Student: The target is Immunity protein 26 from Gammaproteobacteria, possibly just one domain of it: MKRVKFKIGDIVKVPVVDNLFVYGRILNDASIEIYNNVFDKLADVNELKGLGILFDCGIFSTAIKNGEWEIIGHIPFENEEDSWPKPKFIQDIINREKFCIYYKGERVQASKEEIINMDEQAMYKPEQLVERIKQSHLFE

The starting binder is a nanobody, numbered sequentially along its chain: EVQLVESGGGVVQPGGSLRLSCVASRIPVKRLVIAWYRQTPGNQRDWLATIITPYFALYADSVKGRFTVSRDNAKNTVYLQMNSLRPEDTALYYCRDYQTNYWGQGTLVTVSS

Predicted structure:
């Protein structure tokens, strides 16, 4: 099996259900951001530039590397800083009242109030990412 | 959802200092991750600094050592202290909340000889 190479800024087609799909953009730190719209036919990647982002998360690259999530274009980041996933929280496994903020490889102790509006740091398998998309407002 | 308003811009001589304010409303600032950007005419916005907690801030190389970002929870404000200003620091300065991707309207800084 030939492994597909990909880079930051690559746009991938993520099949969700039936003929419906979303687009994602590859980020730094083994991550992907998902555009806040659903599609039933291929769009010009330039149509994505005005869309908001539904969420970003860590992603195992298996579906990209095996070609299941097809690379269909490229949108570079104007600021390198914007190519990083948003800050995420990590909850201590032993002391569930302890939190850190993770960003760009750094961990810093944080209060519960400081993380209350953050997503939790996690790596998604492709099927888990698709399930999260299905549970979003895009498929209600 | 958050709203952000920048202020404190003005005209200053090279080598001077200014302190910009980013006042948040509707959400306590300690629940936000605030970054500062600047933009010159015809150019893209450049990232300058991000404050994640009072003890965790990141800076672009171009401003490291000259600019300091800080947070005052009681005033619901993030500050950008700009020292040793140079003509190339002339720009429209924005603050941004990373979580909502809300941008303020900007405050103009002019560094003129």
């Amino acid at each position: 099996m030939k492994r597909v190479k990909f880079k930051i800024g690559d746009i991938v087609k993520v099949p969700v259900v039936d003929n419906l799909f979303v687009y994602g953009r590859i980020l730094n730190d083994a991550s992907i951001e998902i555009y806040n719209n659903v599609f039933d036919k291929l769009a010009d990647v330039n149509e994505l530039k005005g869309l908001g982002i539904l969420f970003d998360c860590g992603i195992f690259s298996t579906a990209i590397k095996n070609g299941e999530w097809e690379i269909i274009g490229h949108i570079p980041f104007e600021n390198e800083e914007d190519s990083w996933p948003k800050p995420k929280f990590i909850q201590d496994i032993i002391n569930r009242e302890k939190f850190c903020i993770y960003y760009k490889g750094e961990r810093v102790q944080a209060s519960k109030e400081e993380i209350i509006n953050m997503d939790e740091q996690a790596m998604y398998k492709p099927e888990q990412l698709v399930e999260r998309i299905k549970q979003s407002h895009l498929f209600e | 959802e958050v709203q952000l308003v920048e202020s404190g811009g003005g005209v200053v001589q090279p080598g001077g200092s200014l302190r910009l304010s980013c006042v948040a409303s509707r959400i306590p600032v300690k629940r936000l991750v605030i970054a500062w950007y600047r933009q010159t005419p015809g150019n893209q916005r450049d990232w300058l600094a991000t404050i994640i907690t009072p003890y965790f801030a990141l800076y672009a190389d171009s401003v490291k050592g000259r600019f300091t970002v800080s947070r005052d929870n009681a005033k619901n404000t993030v500050y950008l202290q700009m020292n040793s200003l140079r003509p190339e620091d002339t720009a429209l300065y924005y603050c941004r909340d990373y979580q909502t991707n809300y941008w303020g309207q900007g405050t103009l800084v002019t560094v003129s000889s």

Where does it sit?

Tutor: On a target surface combining acidic residues, including E81, D82, E113 and E114, with the less polar P87, I101, Y103 and V108. Every structure and binding outcome we discuss is computed rather than measured.

Student: Each step makes replacements in the best design so far. Is Q99L good or bad for binding?

Tutor: Good, by prediction, so it is kept. In CDR3, Q99 lies against target N117 and makes a backbone hydrogen bond to target K86. Leucine loses that bond but touches both N117 and neighbouring M118, whose greasy side chain probably suits it.

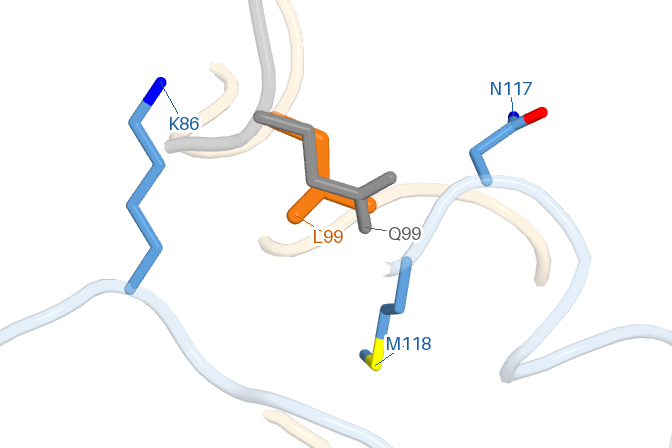
Q99L, with the old side chain gray, the new one orange, and target K86, N117 and M118 blue. Only one of the repeated predictions is pictured each time, with dashes for its possible hydrogen bonds; only those that persist from model to model count as bonds in the text.

Student: Is A57I harmful or helpful to the complex?

Tutor: Neither; it is predicted to be roughly neutral, so alanine stays. Neither side chain at this CDR2 position keeps hold of the target. Elsewhere, contact with target P87 passes from binder V33 to I52, and binder F56 reaches target I101.

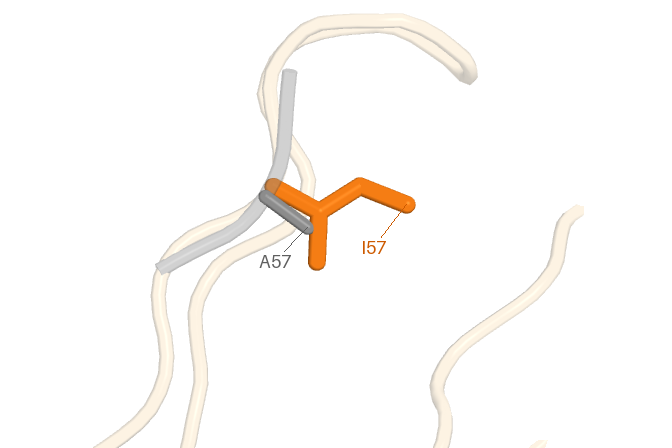
A57I, with no target residue near enough to draw.

Student: True or false: P28I/T50S would boost affinity.

Tutor: False; predicted affinity falls sharply. P28 in CDR1 only grazes target E113, as T50 in CDR2 does target E81, yet the variant cannot be placed reliably. Proline may help shape its loop, but the two effects cannot be separated.

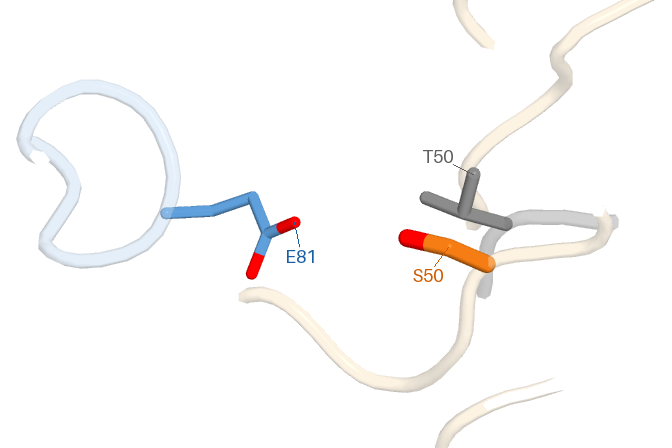
T50S beside target E81.

Student: Tell me whether P28Y/F56Y gains or loses affinity.

Tutor: It loses a great deal in the prediction. Position 28 still grazes target E113. In CDR2, Y56 keeps target E106 and V108 but leaves Y103. Binder W47 loses its backbone hydrogen bond to target N79, while binder Y98 gains contacts. Replacing proline is again a suspect, though unproven.

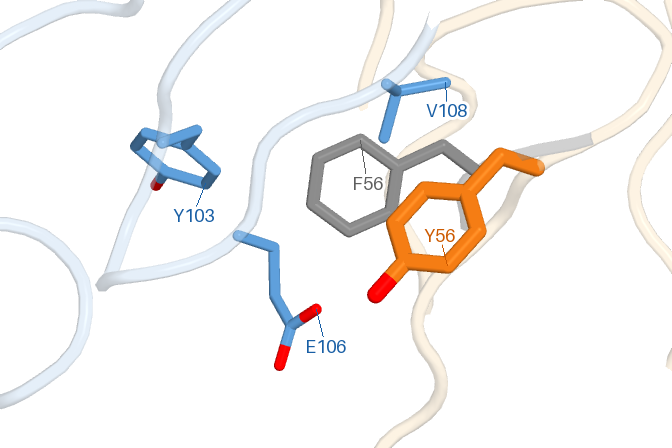
F56Y with target Y103, E106 and V108.

Student: Suppose R31H is introduced. What happens to binding?

Tutor: Modelled binding decreases steeply. R31 in CDR1 forms a salt bridge with target E113. Histidine preserves the packing against target E113 and I116 and the backbone hydrogen bond to N117, but not the bridge. Being mostly uncharged, it probably suits this acidic spot poorly.

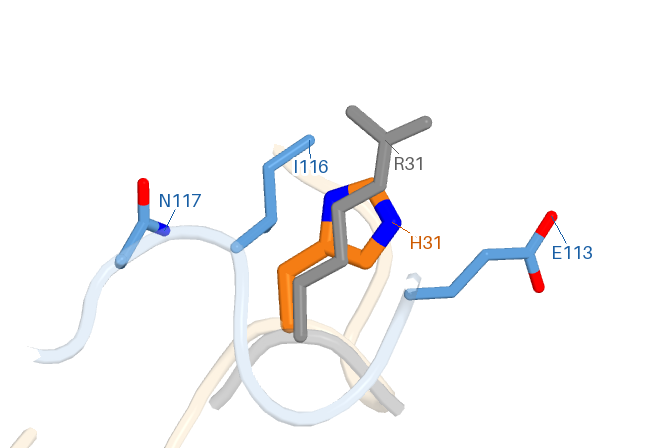
R31H with target E113, I116 and N117.

Student: What about T53S? Worth it?

Tutor: Probably not; binding is predicted to fall heavily. T53 in CDR2 merely brushes target I101, V108 and E114, but with serine no dependable arrangement emerges. Such light contacts do not explain why one methyl group matters so much.

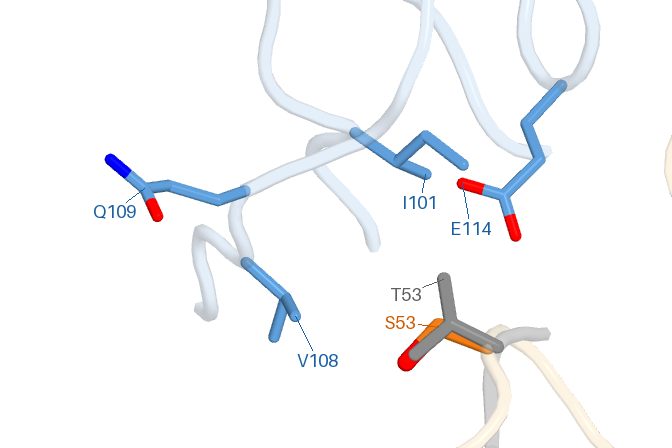
T53S laid onto the earlier pose, with target I101, V108, Q109 and E114.

Student: Good or bad for binding: F56V?

Tutor: Neither, as computed, and phenylalanine stays. The smaller valine keeps target V108 but gives up Y103 and E106. Binder W47 and I52 also lose contacts, while binder Y98 picks up target E81, P87 and Y103, perhaps compensating.

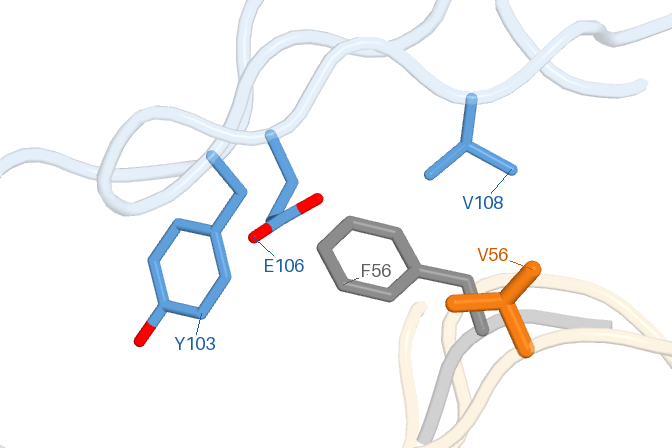
F56V with target Y103, E106 and V108.

Student: Is R31D harmful or helpful?

Tutor: Very harmful, the prediction says. Aspartate puts a negative charge where arginine pairs with target E113, so repulsion is plausible, although the complex is too uncertain to read new contacts from.

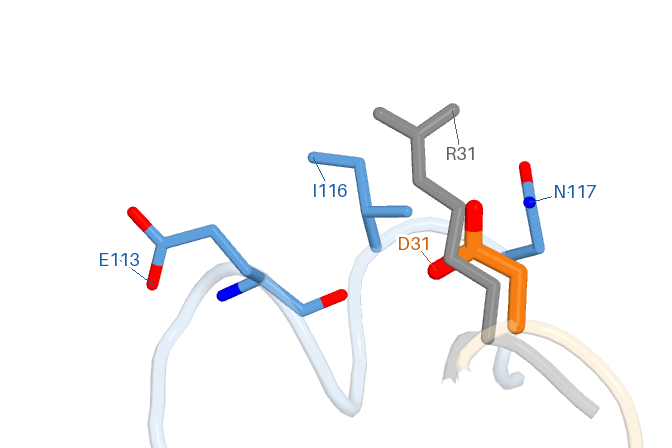
R31D with target E113, I116 and N117.

Student: True or false: R31I would raise affinity.

Tutor: False; expected affinity goes far down. Isoleucine still rests against target E113 and I116, but the salt bridge and the backbone hydrogen bond to target N117 disappear. Packing alone seems insufficient here.

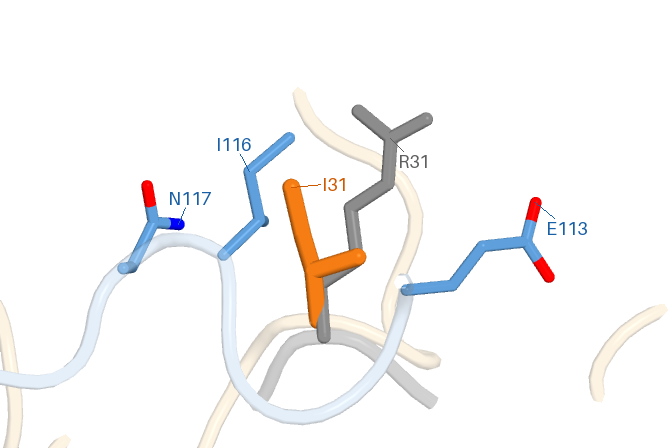
R31I with target E113, I116 and N117.

Student: Does I52W gain or lose affinity?

Tutor: It is predicted to lose a lot. I52 in CDR2 fits against target I101 and Y103. Tryptophan touches both and P87 too, but the binder sits differently, suggesting that the ring is too bulky for the original fit.

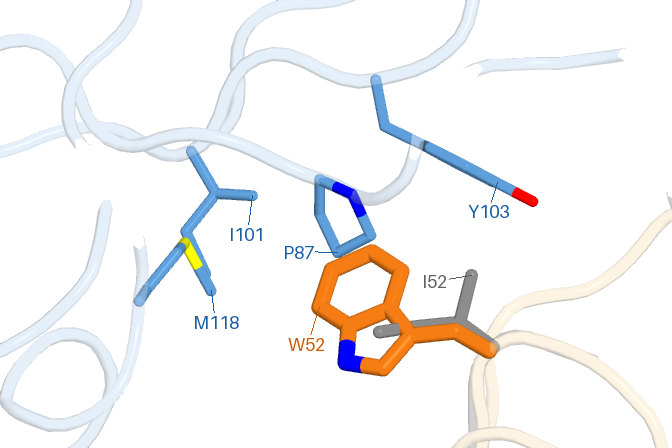
I52W, with the old binder laid onto the new pose, beside target P87, I101, Y103 and M118.

Student: If Y98D goes in, what happens to binding?

Tutor: Predicted binding decreases. Y98 in CDR3 lightly touches target E81, K86, P87 and Y103, whereas aspartate only skims K86. It probably covers too little surface, and its charge may be unwelcome near E81.

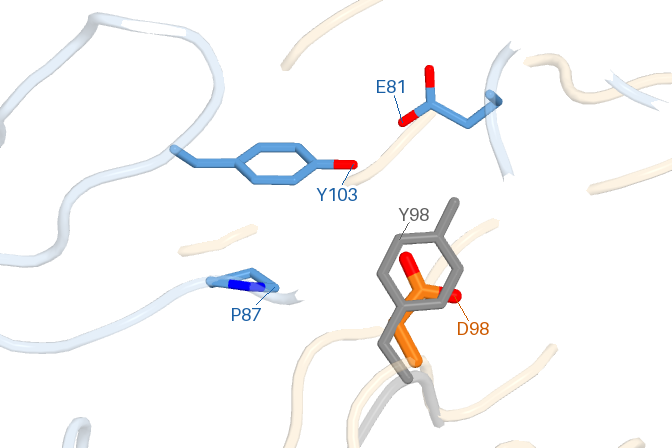
Y98D with target E81, P87 and Y103.

Student: Would R31L be worth making?

Tutor: Probably not; a large fall in binding is predicted. Like isoleucine, leucine retains the packing with target E113 and I116 while losing the salt bridge and the bond to target N117. Every replacement tried here lacks arginine's firm positive charge, the likeliest shared cause.

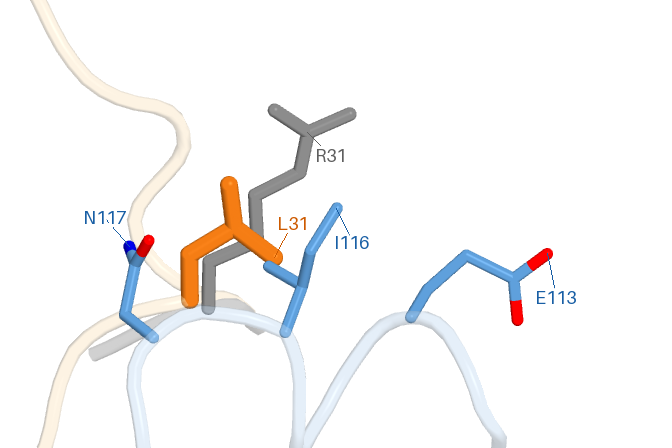
R31L with target E113, I116 and N117.

Student: Is L58F good or bad for binding?

Tutor: Good, according to the prediction, and it joins Q99L in the best design so far. L58 in CDR2 contacts target Y103; phenylalanine keeps that and extends to K104 and E106. Its broad ring plausibly suits both the tyrosine and the carbon stems of those charged side chains.

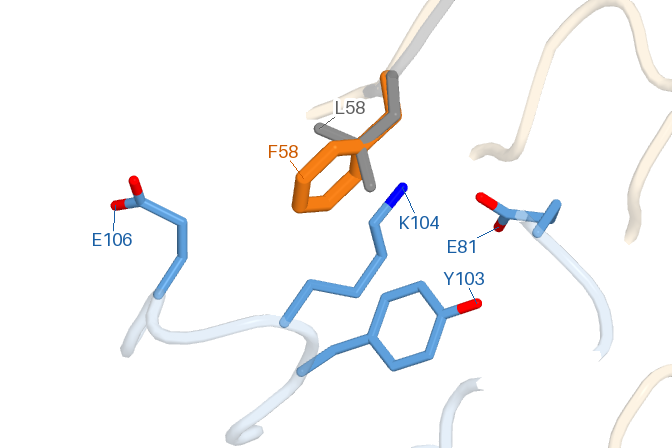
L58F with target E81, Y103, K104 and E106.

Student: Does R96F harm or help the complex?

Tutor: It is predicted to do considerable harm. R96 in CDR3 forms a salt bridge with target D82, while phenylalanine finds no lasting partner. A new hydrogen bond from binder N101 to target K86 apparently cannot offset the missing charge.

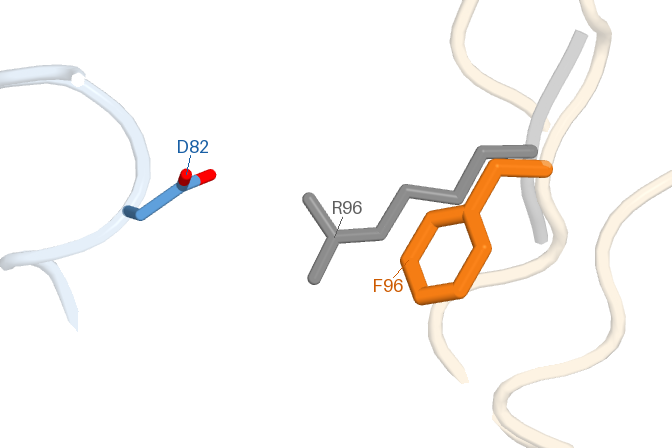
R96F beside target D82.

Student: True or false: R96D would boost affinity.

Tutor: False; computed affinity drops sharply. The bridge to target D82 is lost, and the binder shifts so that D96 pairs with target R3 and K65. Repulsion from D82 may drive the move. New salt bridges need not mean a better complex.

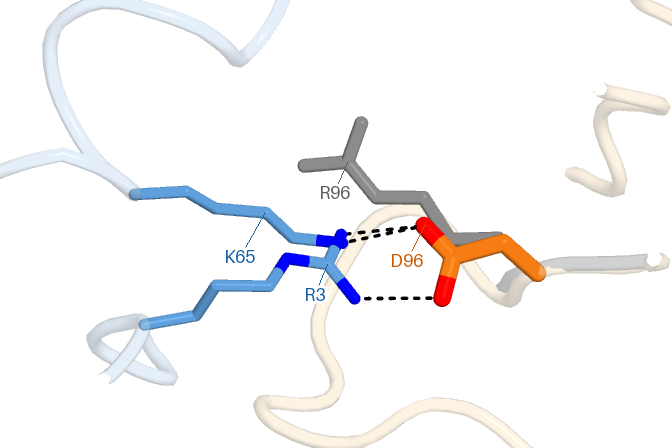
R96D, with the old binder laid onto the new pose, beside target R3 and K65.

Student: Tell me whether Y55T/R96K gains or loses affinity.

Tutor: It gains predicted affinity, and both replacements are carried forward. Position 55 in CDR2 has no stable target contact before or after. K96 stays positive but loses the bridge to target D82 and sits near the like charge of target K86, so the direct contacts do not explain the gain. Elsewhere, binder W47 settles against target N79, and binder Y98 meets target K86 and bonds to the backbone of E81, while binder V33 leaves target P87. These adjustments may help, but neither replacement can be credited alone.

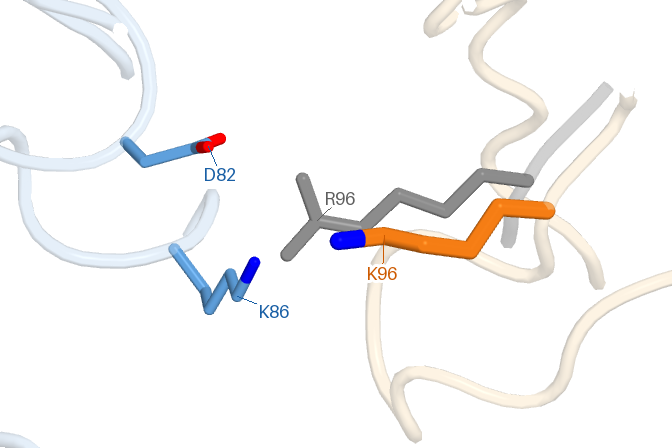
R96K with target D82 and K86.

Student: Suppose T53R/K96Y is introduced. What happens to binding?

Tutor: It is predicted to decrease greatly. T53 by now rests against target E114; arginine adds a salt bridge there, packing with target I101 and V108, and a hydrogen bond to the backbone of Q109. However, Y96 hardly reaches target K86, and binder R31, I52 and F56 lose their respective contacts with target N117, P87 and I101. Crowding at 53 or the lost charge at 96 could be responsible.

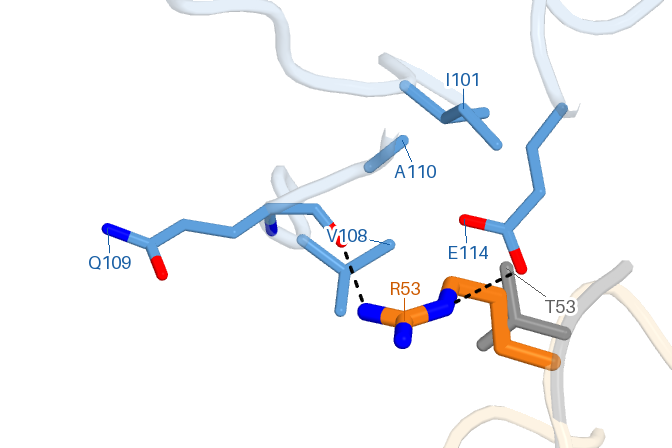
T53R with target I101, V108, Q109, A110 and E114.

Student: Which design comes out best overall?

Tutor: Y55T/L58F/R96K/Q99L, which has a confidently modelled interface and is predicted to bind far better than the start: EVQLVESGGGVVQPGGSLRLSCVASRIPVKRLVIAWYRQTPGNQRDWLATIITPTFAFYADSVKGRFTVSRDNAKNTVYLQMNSLRPEDTALYYCKDYLTNYWGQGTLVTVSS

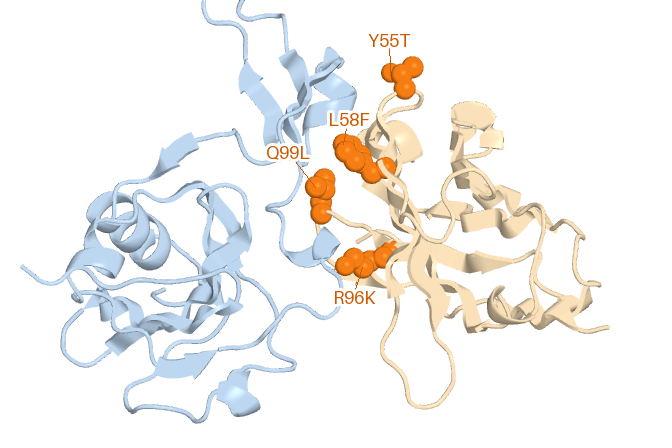
The final complex, with the target pale blue, the binder pale orange, and side chains that differ from the start as orange spheres.

Student: So what does this target want from a binder?

Tutor: The predictions favor positive side chains facing its acidic helix: binder K30 and R31 at target E113, and binder R71 at target E114. They favor hydrophobic cover over target I101, Y103 and V108, supplied by binder I52, F56 and F58, with valine tolerated at 56. In CDR3, they prefer leucine at 99 beside target M118, tyrosine at 98 over target K86 and P87, and a positive residue at 96. The binder's framework adds hydrogen bonds from Y37, Q44, R45 and W47 to target E78, N79 and D82.

They argue against removing or reversing the charge at 31 or 96, and against tryptophan at 52, serine at 53 or aspartate at 98. Keeping binder P28 and T50 also looks prudent, though that evidence comes only from paired replacements.